Q: The target is a histidine phosphatase family protein from Microbacteriaceae, with this sequence: MRIGLIRHGETDWNAQMKLQGATDIPLNERGVEQAADAGRLLRGSDWTRMVASPLTRARHTGELIAAELGLDEPELIPNLAERSFGELEGQHVYRPDGSRTSLEHPSVEPVDAVVERAFEALTEIATRYPNDNVLALSHGTVIRFVLDQLLDWQAPHISNVALSVLESDADSPRGFAVRSANGYRHYPR

The starting binder is: SPEKEEVERVLEELVEAAERGASEEELDEIIKRLVEAIAKYFAGNPNTRDIVISMVKFPYQPLKTDPERAEIIKDLVTRVLNGEDPNYPFLLNR

A model of the two together, with the target as the first chain:
């Protein structure tokens, strides 16, 4: 079975370069169009089921793609939710000097916690739906952290509505092999 | 702009080196110079800067075994240099 991880469409906080995390910012107009375009590009594919993070931006992206594919509304999986940035949510990703805002803060969800709950979600999907190819709507940091665990090198930036494809594989780390990341085909070295 | 021209020049150098099967050390050096040129050209837009650096660094990993990736890097960076939004090319199974 395969899991296709899709980052949600654009929100106003993406456009404003603000940390979102658990803050439930909806899709903006571009995000809605991105989701519809993604659904049209996936027509005729072998994706048979939708799951989504419960955050509105991911759920709504999944609903729009499911409608284009004639699939049922997404089943919600809480462990697909974005990394919580706690008290840093709403701050700019960049300082005025162009450096990245530090994420070292007691209220920010630890990296290992995000990684473990993300793989719990992926294992749940593969165990529950072993005969499906499942599109999973999630978020940029979650997808990047999953890819970081499965690749021999750093994962790429994950674009809005970009597709990264995992395949279940008992011989691979964590039981998954990467087939593509951010739309780029992955080739073994 | 001289910064844009430097990015374009180093992109051509990367494609030429990859096509002739340059060593990993030479490709690493070209990638370092490309990242520096991108950081300089996009200094006023840190989000675009970091996305474009990611486009260069991720496809770079397979260059030793798939030199066609240099053309993909050139295409993506050139599109952003010409004003395309780097956070929205929808990329399926490239």
């Amino acid at each position: 079975m395969r899991i296709g991880l899709i980052r949600h469409g654009e929100t106003d906080w993406n456009a404003q370069m603000k940390l979102q995390g658990a803050t439930d910012i909806p899709l903006n107009e571009r995000g809605v169009e991105q989701a519809a375009d993604a659904g049209r590009l996936l027509r005729g594919s072998d994706w048979t089921r939708m799951v989504a993070s419960p955050l509105t931006r991911a759920r709504h992206t999944g609903e729009l793609i499911a409608a284009e594919l004639g699939l049922d509304e997404p089943e919600l999986i809480p462990n697909l939710a974005e990394r919580s940035f706690g008290e840093l949510e709403g701050q700019h990703v960049y300082r005025p000097d162009g450096s990245r805002t530090s994420l070292e803060h007691p209220s920010v969800e630890p990296v290992d916690a995000v990684v473990e709950r993300a793989f719990e979600a992926l294992t749940e999907i593969a165990t529950r739906y072993p005969n499906d190819n499942v599109l999973a709507l999630s978020h940029g940091t979650v997808i990047r952290f999953v890819l970081d665990q499965l690749l021999d090198w750093q994962a790429p930036h994950i674009s809005n509505v970009a597709l990264s494809v995992l395949e279940s594989d008992a011989d691979s780390p964590r039981g998954f092999a990467v087939r593509s990341a951010n739309g780029y085909r992955h080739y073994p070295r | 702009s001289p910064e844009k021209e430097e990015v374009e020049r180093v992109l051509e150098e990367l494609v030429e080196a990859a096509e002739r099967g340059a060593s990993e050390e030479e490709l690493d050096e070209i990638i370092k110079r490309l990242v520096e040129a991108i950081a300089k050209y996009f200094a006023g837009n840190p989000n675009t800067r970091d996305i474009v650096i990611s486009m260069v660094k991720f496809p770079y990993q397979p260059l030793k075994t798939d030199p066609e990736r240099a053309e993909i890097i050139k295409d993506l960076v050139t599109r952003v240099l010409n004003g395309e939004d780097p956070n929205y090319p929808f990329l399926l199974n490239r």

A: All the structures and binding outcomes here are computed predictions, not measurements.

Q: Would a binder variant with Pro46 to Val, Gln61 to Asn and Arg94 to Gln be predicted to bind better or worse than the starting baseline?

A: Far worse. Originally, Pro46 rests against target Tyr94 and Gly98 and hydrogen-bonds to Tyr94 through its backbone, Arg94 pairs backbones with target Gly183, and Gln61 has no lasting contact. The variant cannot be placed reliably on the target, so contacts cannot explain the loss. The baseline stays.

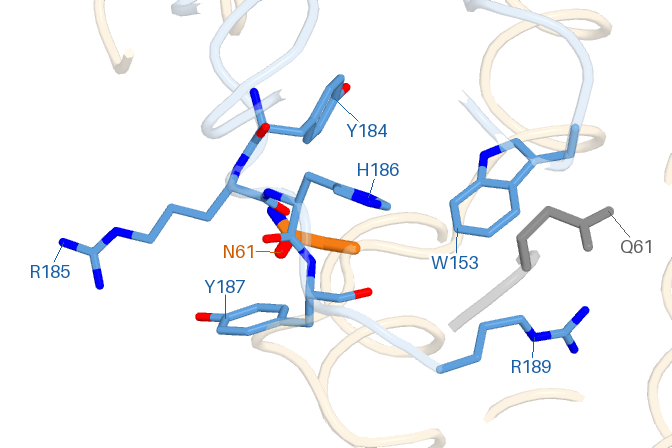
Gln61 to Asn, overlaid on the earlier pose near target Trp153 and Tyr184, with the old side chain gray, the new one orange and target residues blue. Each close-up shows one of several predicted models, with close polar atoms joined by dashes; the discussion ignores those that don't recur across predictions.

Q: True or false: Phe90 to Val, Leu91 to Asp and Leu92 to Arg would cost the binder some predicted binding.

A: True, a great deal, so they are dropped. Phe90 and Leu92 give up target Leu41, Leu92 also leaves target Leu163, and position 91 trades packing against target Tyr184 for a brush with Arg185. The pose shifts. These hydrophobic partners probably suit large nonpolar side chains better than small or charged ones.

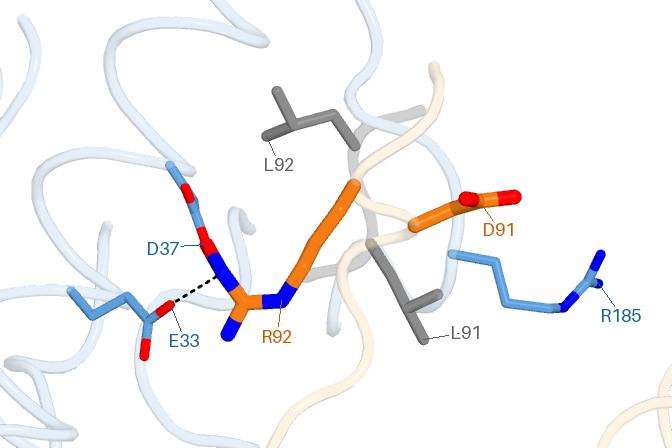
Leu92 to Arg and Leu91 to Asp near target Glu33, Asp37 and Arg185, with the old binder overlaid on the new pose.

Q: Hypothetically, would Pro59 to Leu and Asn93 to His make binding worse or better?

A: Better, by prediction, and this becomes the baseline. Pro59 has no regular partner, whereas Leu59 packs against target Tyr184. Binder Met55 gains target Pro156 and Tyr184, while binder Leu76 leaves Tyr184. Position 93 only grazes the target either way. Leucine may both cover the ring and steady helix 3, though neither replacement is tested alone.

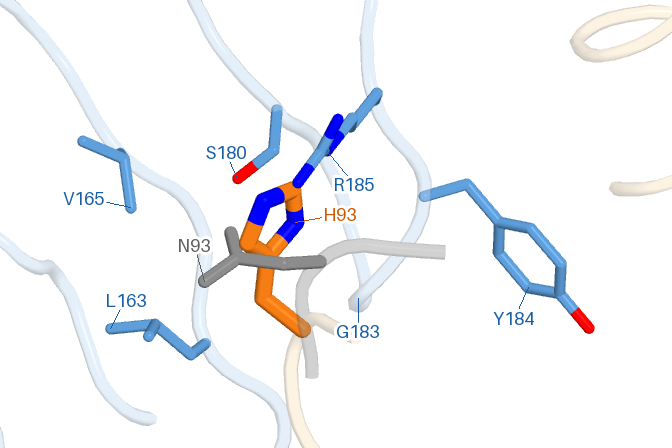
Asn93 to His near target Gly183, Tyr184 and Arg185.

Q: Up, down or flat: predicted binding after Asp28 to Glu, Met55 to Asn and Pro62 to Leu?

A: Up, and all three join the baseline. Asn55 keeps methionine's contact with target Pro156, gives up Tyr184, and hydrogen-bonds to target Asn182 and the His157 backbone. Pro62 touches only target Trp153; Leu62 adds Tyr184, His186 and a backbone hydrogen bond with Tyr187. Position 28 stays uninvolved. Better polar pairing and broader packing may both contribute.

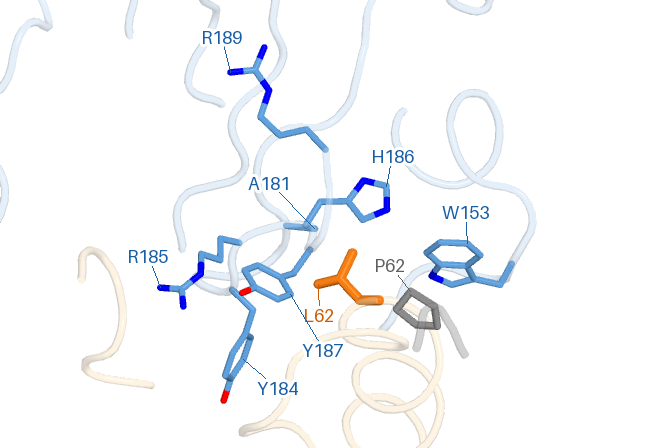
Pro62 to Leu among target Trp153, Tyr184, His186 and Tyr187.

Q: Compare the baseline with a variant carrying Asn55 to Ile, Leu59 to Val and Gln61 to Met: which is predicted to bind more tightly?

A: The baseline, which stays. Ile55 lies against target Tyr184, abandoning Pro156 and the hydrogen bonds to His157 and Asn182. Val59 still meets target Tyr184, and Met61 still meets target Trp153. That suggests the cost lies at position 55, since isoleucine's side chain cannot hydrogen-bond.

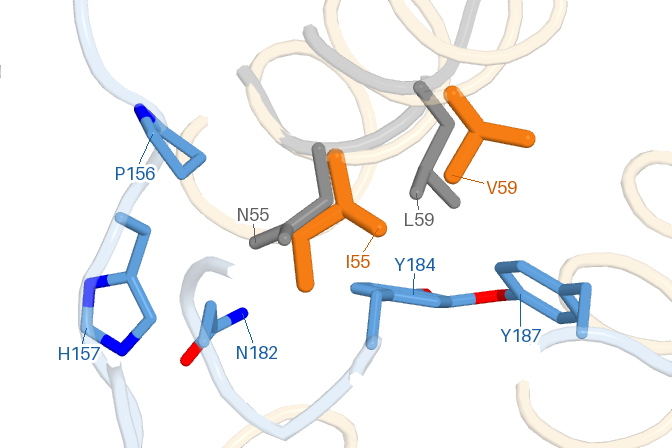
Asn55 to Ile and Leu59 to Val near target Pro156, His157, Asn182 and Tyr184.

Q: Would the Glu8 to Leu, Gln61 to Asn and Leu91 to Phe variant bind better or worse than the baseline?

A: Neither; predicted binding is about the same, and the baseline stays. Position 8 makes no lasting contact, Asn61 keeps target Trp153, and Phe91 leans on target Tyr184 as leucine does. Either hydrophobic side chain apparently serves there.

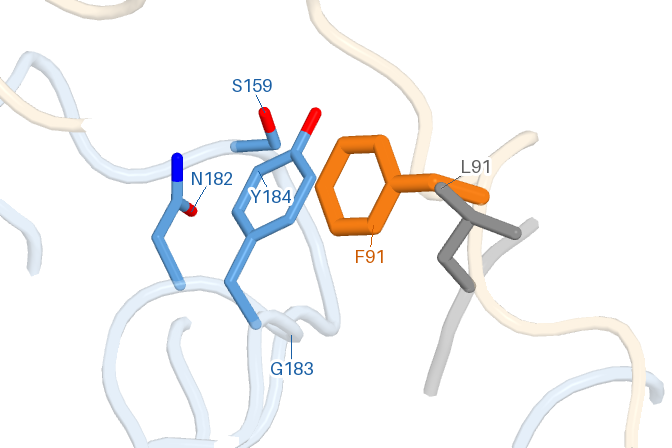
Leu91 to Phe near target Ser159, Asn182 and Tyr184.

Q: True or false: Asn87 to Ser and Tyr88 to Gln would cost some binding.

A: False; predicted binding is retained, though the variant is not adopted. Ser87 loses asparagine's hydrogen bonds to target Arg7, His157 and Asn160 but preserves the backbone pairing with Asn160. Tyr88 contacts target Gln34 and Asp37, whereas Gln88 hydrogen-bonds to target Glu10, Arg30, Gln34 and, through its backbone, Ser159. The new polar contacts may offset the lost ones.

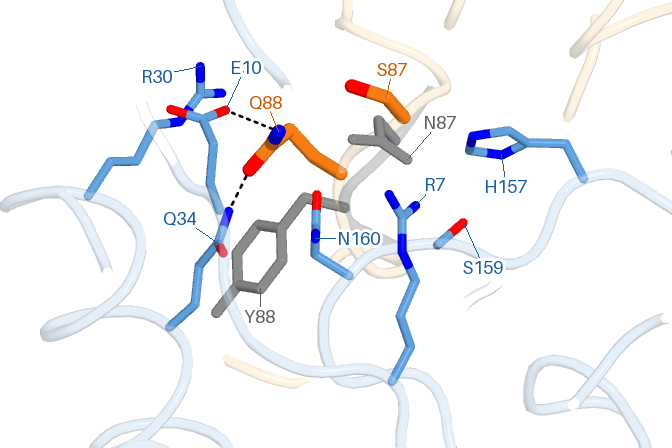
Tyr88 to Gln and Asn87 to Ser near target Arg7, Glu10, Arg30, Gln34 and Asn160.

Q: Would Phe58 to Met, Asp66 to Tyr and His93 to Trp hypothetically make this a worse binder or a better one?

A: Far worse in the prediction, so they are discarded. Phe58 nestles among target Leu151, Trp153, Ala155, Pro156 and Ala181; methionine keeps Trp153 and Pro156 but trades the rest for Asn182 and Tyr184. His93, which in this baseline touches target Leu42 and Leu163, gives way to a tryptophan contacting Gly183 and Tyr184. Position 66 keeps target Tyr187. Losing the ring at 58 is plausibly costly, but its effect is not isolated.

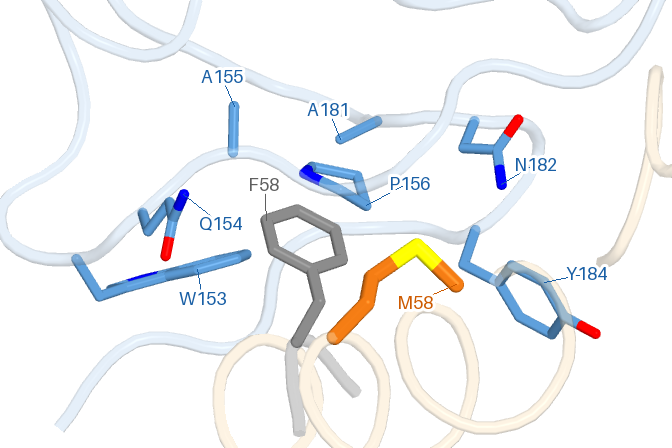
Phe58 to Met near target Trp153, Pro156, Asn182 and Tyr184.

Q: Is predicted binding up, down or flat after Leu59 to Ala and Asn87 to Asp?

A: Down, and the baseline holds. Ala59 no longer reaches target Tyr184. Asp87 leaves target Arg7, His157 and Asn160 for a hydrogen bond to Ser159 and a salt bridge with Arg185, and the binder sits differently. The new charge pair apparently cannot make up for what is lost.

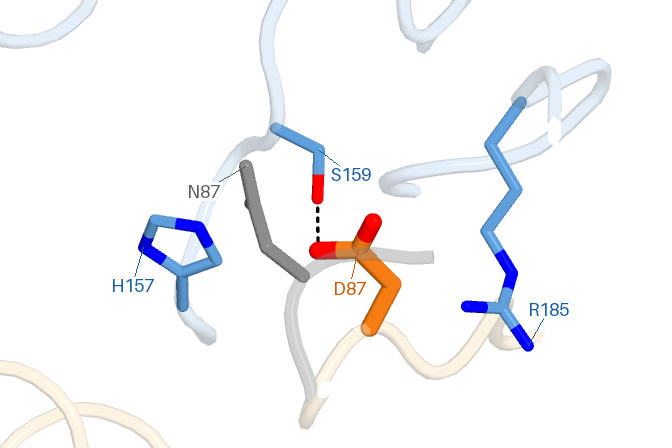
Asn87 to Asp near target His157, Ser159 and Arg185, with the old binder overlaid on the new pose.

Q: Which is expected to bind more tightly, the baseline or a variant with Lys64 to Arg and Ile72 to Ser?

A: Neither; they look equivalent, so the baseline remains. Lys64 only skims target Tyr187, while Arg64 pairs backbones with it but lies near the likewise positive target Arg189. Shrinking Ile72 to serine removes its contact with target Tyr184. Gains and losses may cancel, or all may be minor.

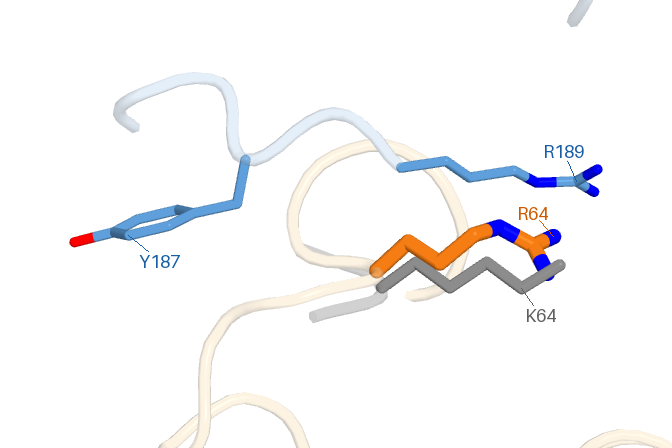
Lys64 to Arg beside target Tyr187 and Arg189.

Q: Would a variant with Ser54 to Val, Thr65 to Val and His93 to Ile bind better or worse than the baseline?

A: Worse, as modelled, and it is set aside. Ser54 and Thr65 hydrogen-bond to the target backbone at His157 and Tyr187, respectively. Valine has no hydroxyl, and both bonds vanish, though Val54 still touches target Pro156. Ile93 loses target Leu42 and Leu163, and the pose shifts. The hydroxyls may help hold the binder in register.

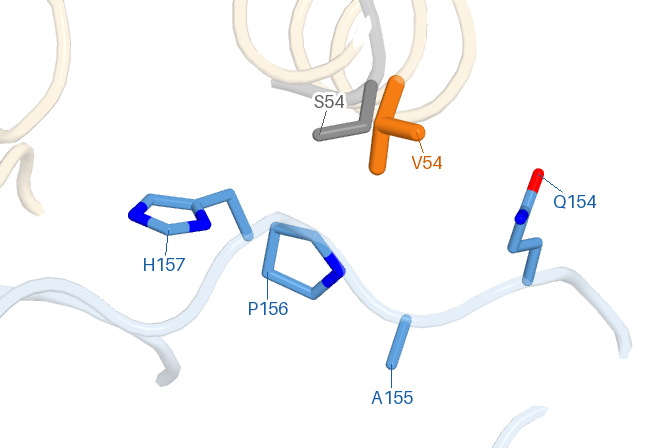
Ser54 to Val beside target Ala155, Pro156 and His157.

Q: True or false: Phe58 to Tyr and Tyr88 to Arg would weaken binding.

A: False; computed binding is about level, and the baseline is unchanged. Tyr58 retains target Trp153, Pro156 and Ala181, exchanging Leu151 and Ala155 for Tyr184. Arg88 loses target Gln34 and Asp37 and approaches the positive target Arg30. This suggests that another aromatic ring can serve at 58 and that Tyr88 is dispensable.

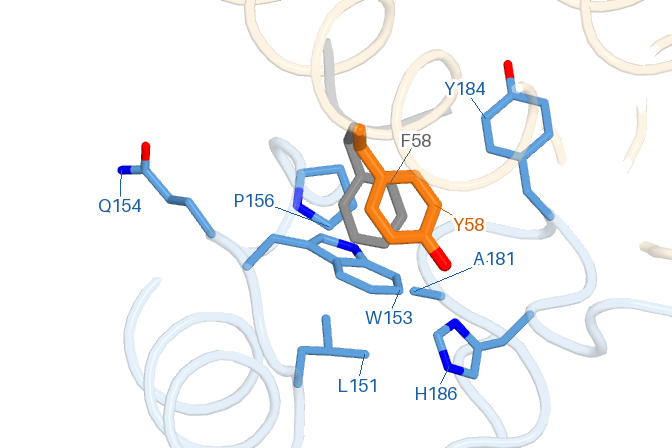
Phe58 to Tyr among target Trp153, Pro156, Ala181 and Tyr184.

Q: Suppose the replacements are Pro46 to Met, Asn55 to Trp and His93 to Val: worse binding or better?

A: Predicted binding is far worse, so none is kept. Met46 preserves proline's contacts with target Tyr94 and Gly98. Trp55 still bonds to the target His157 backbone but loses Pro156 and Asn182, while Val93 swaps target Leu42 and Leu163 for Ser180. Tryptophan may be too bulky for asparagine's niche, and position 93 may share the blame.

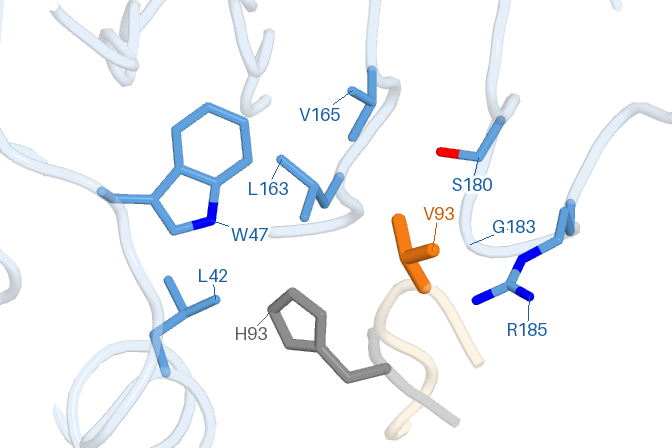
His93 to Val near target Leu42, Leu163 and Ser180.

Q: Up, down or flat: modelled binding after Pro2 to Lys, Asn55 to Tyr and Leu62 to Pro?

A: Down, leaving the baseline in place. Tyr55 touches target His157 and bonds to Ser159, but asparagine's hydrogen bonds are gone. Pro62 loses leucine's hold on target Trp153, Tyr184, His186 and Tyr187, perhaps because proline is compact and lacks a backbone NH. Position 2 has no regular partner either way.

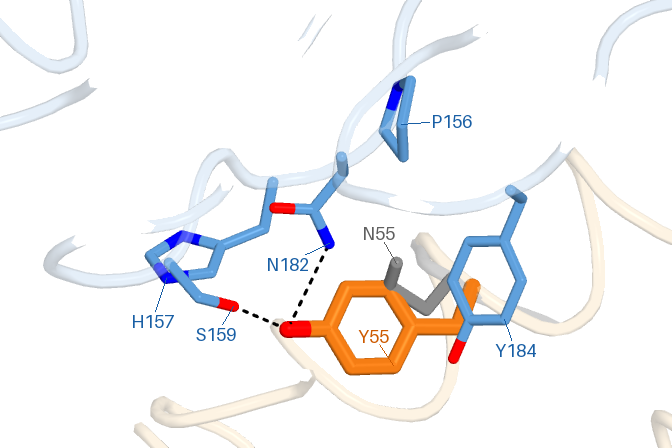
Asn55 to Tyr near target Pro156, His157, Ser159 and Asn182.

Q: Compare the Phe58 to Val, Leu63 to Asp and Tyr88 to Asp variant with the baseline: which binds more tightly?

A: The baseline, by a wide predicted margin, so it stays. Val58 reaches only Trp153 and Pro156 of the target patch that phenylalanine covers. Asp63 loses leucine's faint contact with target Arg185 and Tyr187, Asp88 loses target Gln34 and Asp37, and the binder shifts. An underfilled patch is one plausible cause, and the added negative charges are another.

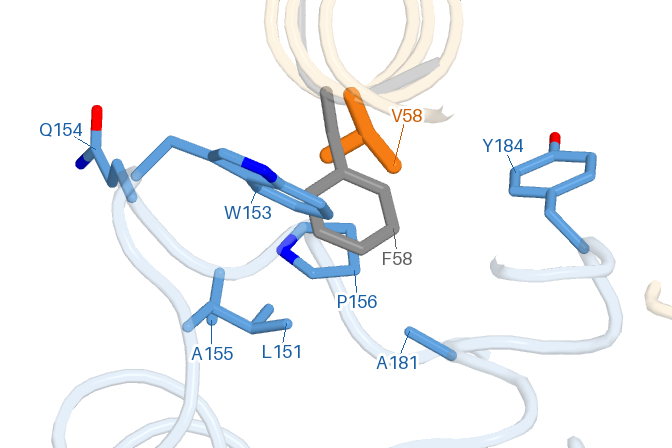
Phe58 to Val among target Leu151, Trp153, Pro156 and Ala181.

Q: Would Phe58 to Met, Leu59 to Ala and Leu76 to Ala give better or worse predicted binding than the baseline?

A: Far worse, and they are not carried forward. They remove the Phe58 ring from beside target Trp153 and Pro156, and trim Leu59 and Leu76, which respectively press on and graze target Tyr184. No dependable pose emerges, so lost hydrophobic packing is an inference from the old contacts alone.

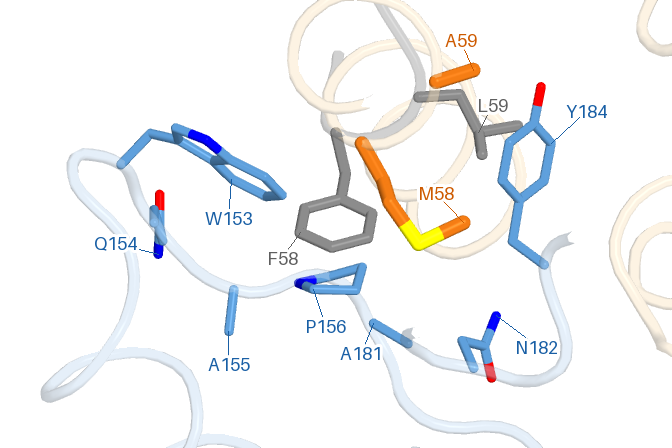
Phe58 to Met and Leu59 to Ala near target Trp153, Pro156 and Tyr184.

Q: True or false: Leu59 to Phe and Asn87 to Phe would cost some binding.

A: True, predicted binding is lost, and the baseline stands. Phe59 keeps leucine's contact with target Tyr184. Phe87 rests on target Ser159 but forfeits the hydrogen bonds to Arg7, His157 and Asn160, including the backbone pairing. That pairing may matter, since the tolerated serine keeps it while aspartate and phenylalanine do not.

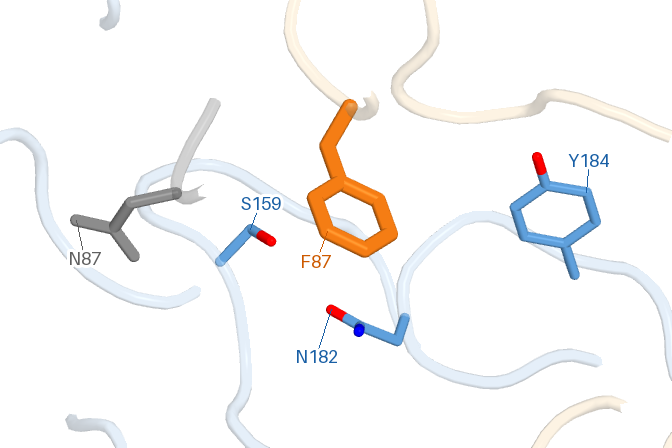
Asn87 to Phe near target Ser159, Asn182 and Tyr184, with the old binder overlaid on the new pose.

Q: Which design is best overall?

A: The one carrying Asp28 to Glu, Met55 to Asn, Pro59 to Leu, Pro62 to Leu and Asn93 to His. It is predicted to bind far better than the start, with a confidently modelled interface. Its sequence is: SPEKEEVERVLEELVEAAERGASEEELEEIIKRLVEAIAKYFAGNPNTRDIVISNVKFLYQLLKTDPERAEIIKDLVTRVLNGEDPNYPFLLHR

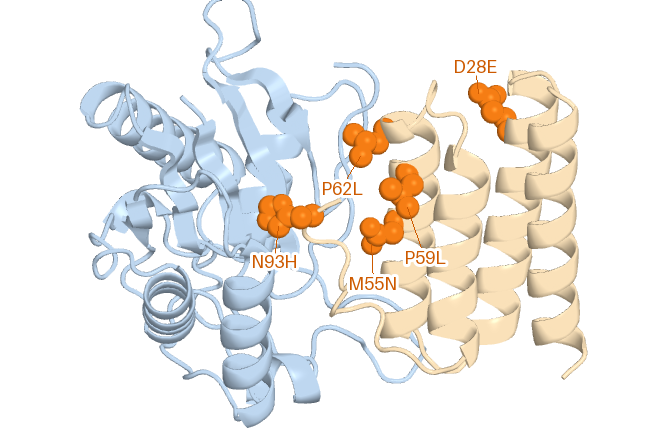
The final complex, with the target pale blue, the binder pale orange and side chains that differ from the start as orange spheres.

Q: What does this target want from a binder?

A: The replacements come in groups, so single-position preferences are inferences. The predictions favor an interface built around binder helix 3. It offers an aromatic ring at 58, Phe or Tyr, to target Trp153, Pro156 and Ala181, and leucines at 59 and 62 to target Tyr184. Alongside, the small polar Ser54 and Asn55 bond to the target His157 backbone, with Asn55 also reaching target Asn182. Just past the helix, Thr65 bonds to the target Tyr187 backbone.

In the binder's tail, the predictions favor Asn or Ser at 87 for backbone pairing with target Asn160, large hydrophobic residues across 90 to 92 near target Leu41, Leu163 and Tyr184, and His93 against target Leu42 and Leu163. Binder positions 64 and 72 look more forgiving, and 88 accepts Gln or Arg.

They disfavor variants with Met or Val at 58, Ala at 59, Pro at 59 or 62, hydrophobic or aromatic residues at 55, or valines at 54 and 65. The same goes for those with Asp or Phe at 87, charges at 91 and 92, or Trp, Ile or Val at 93.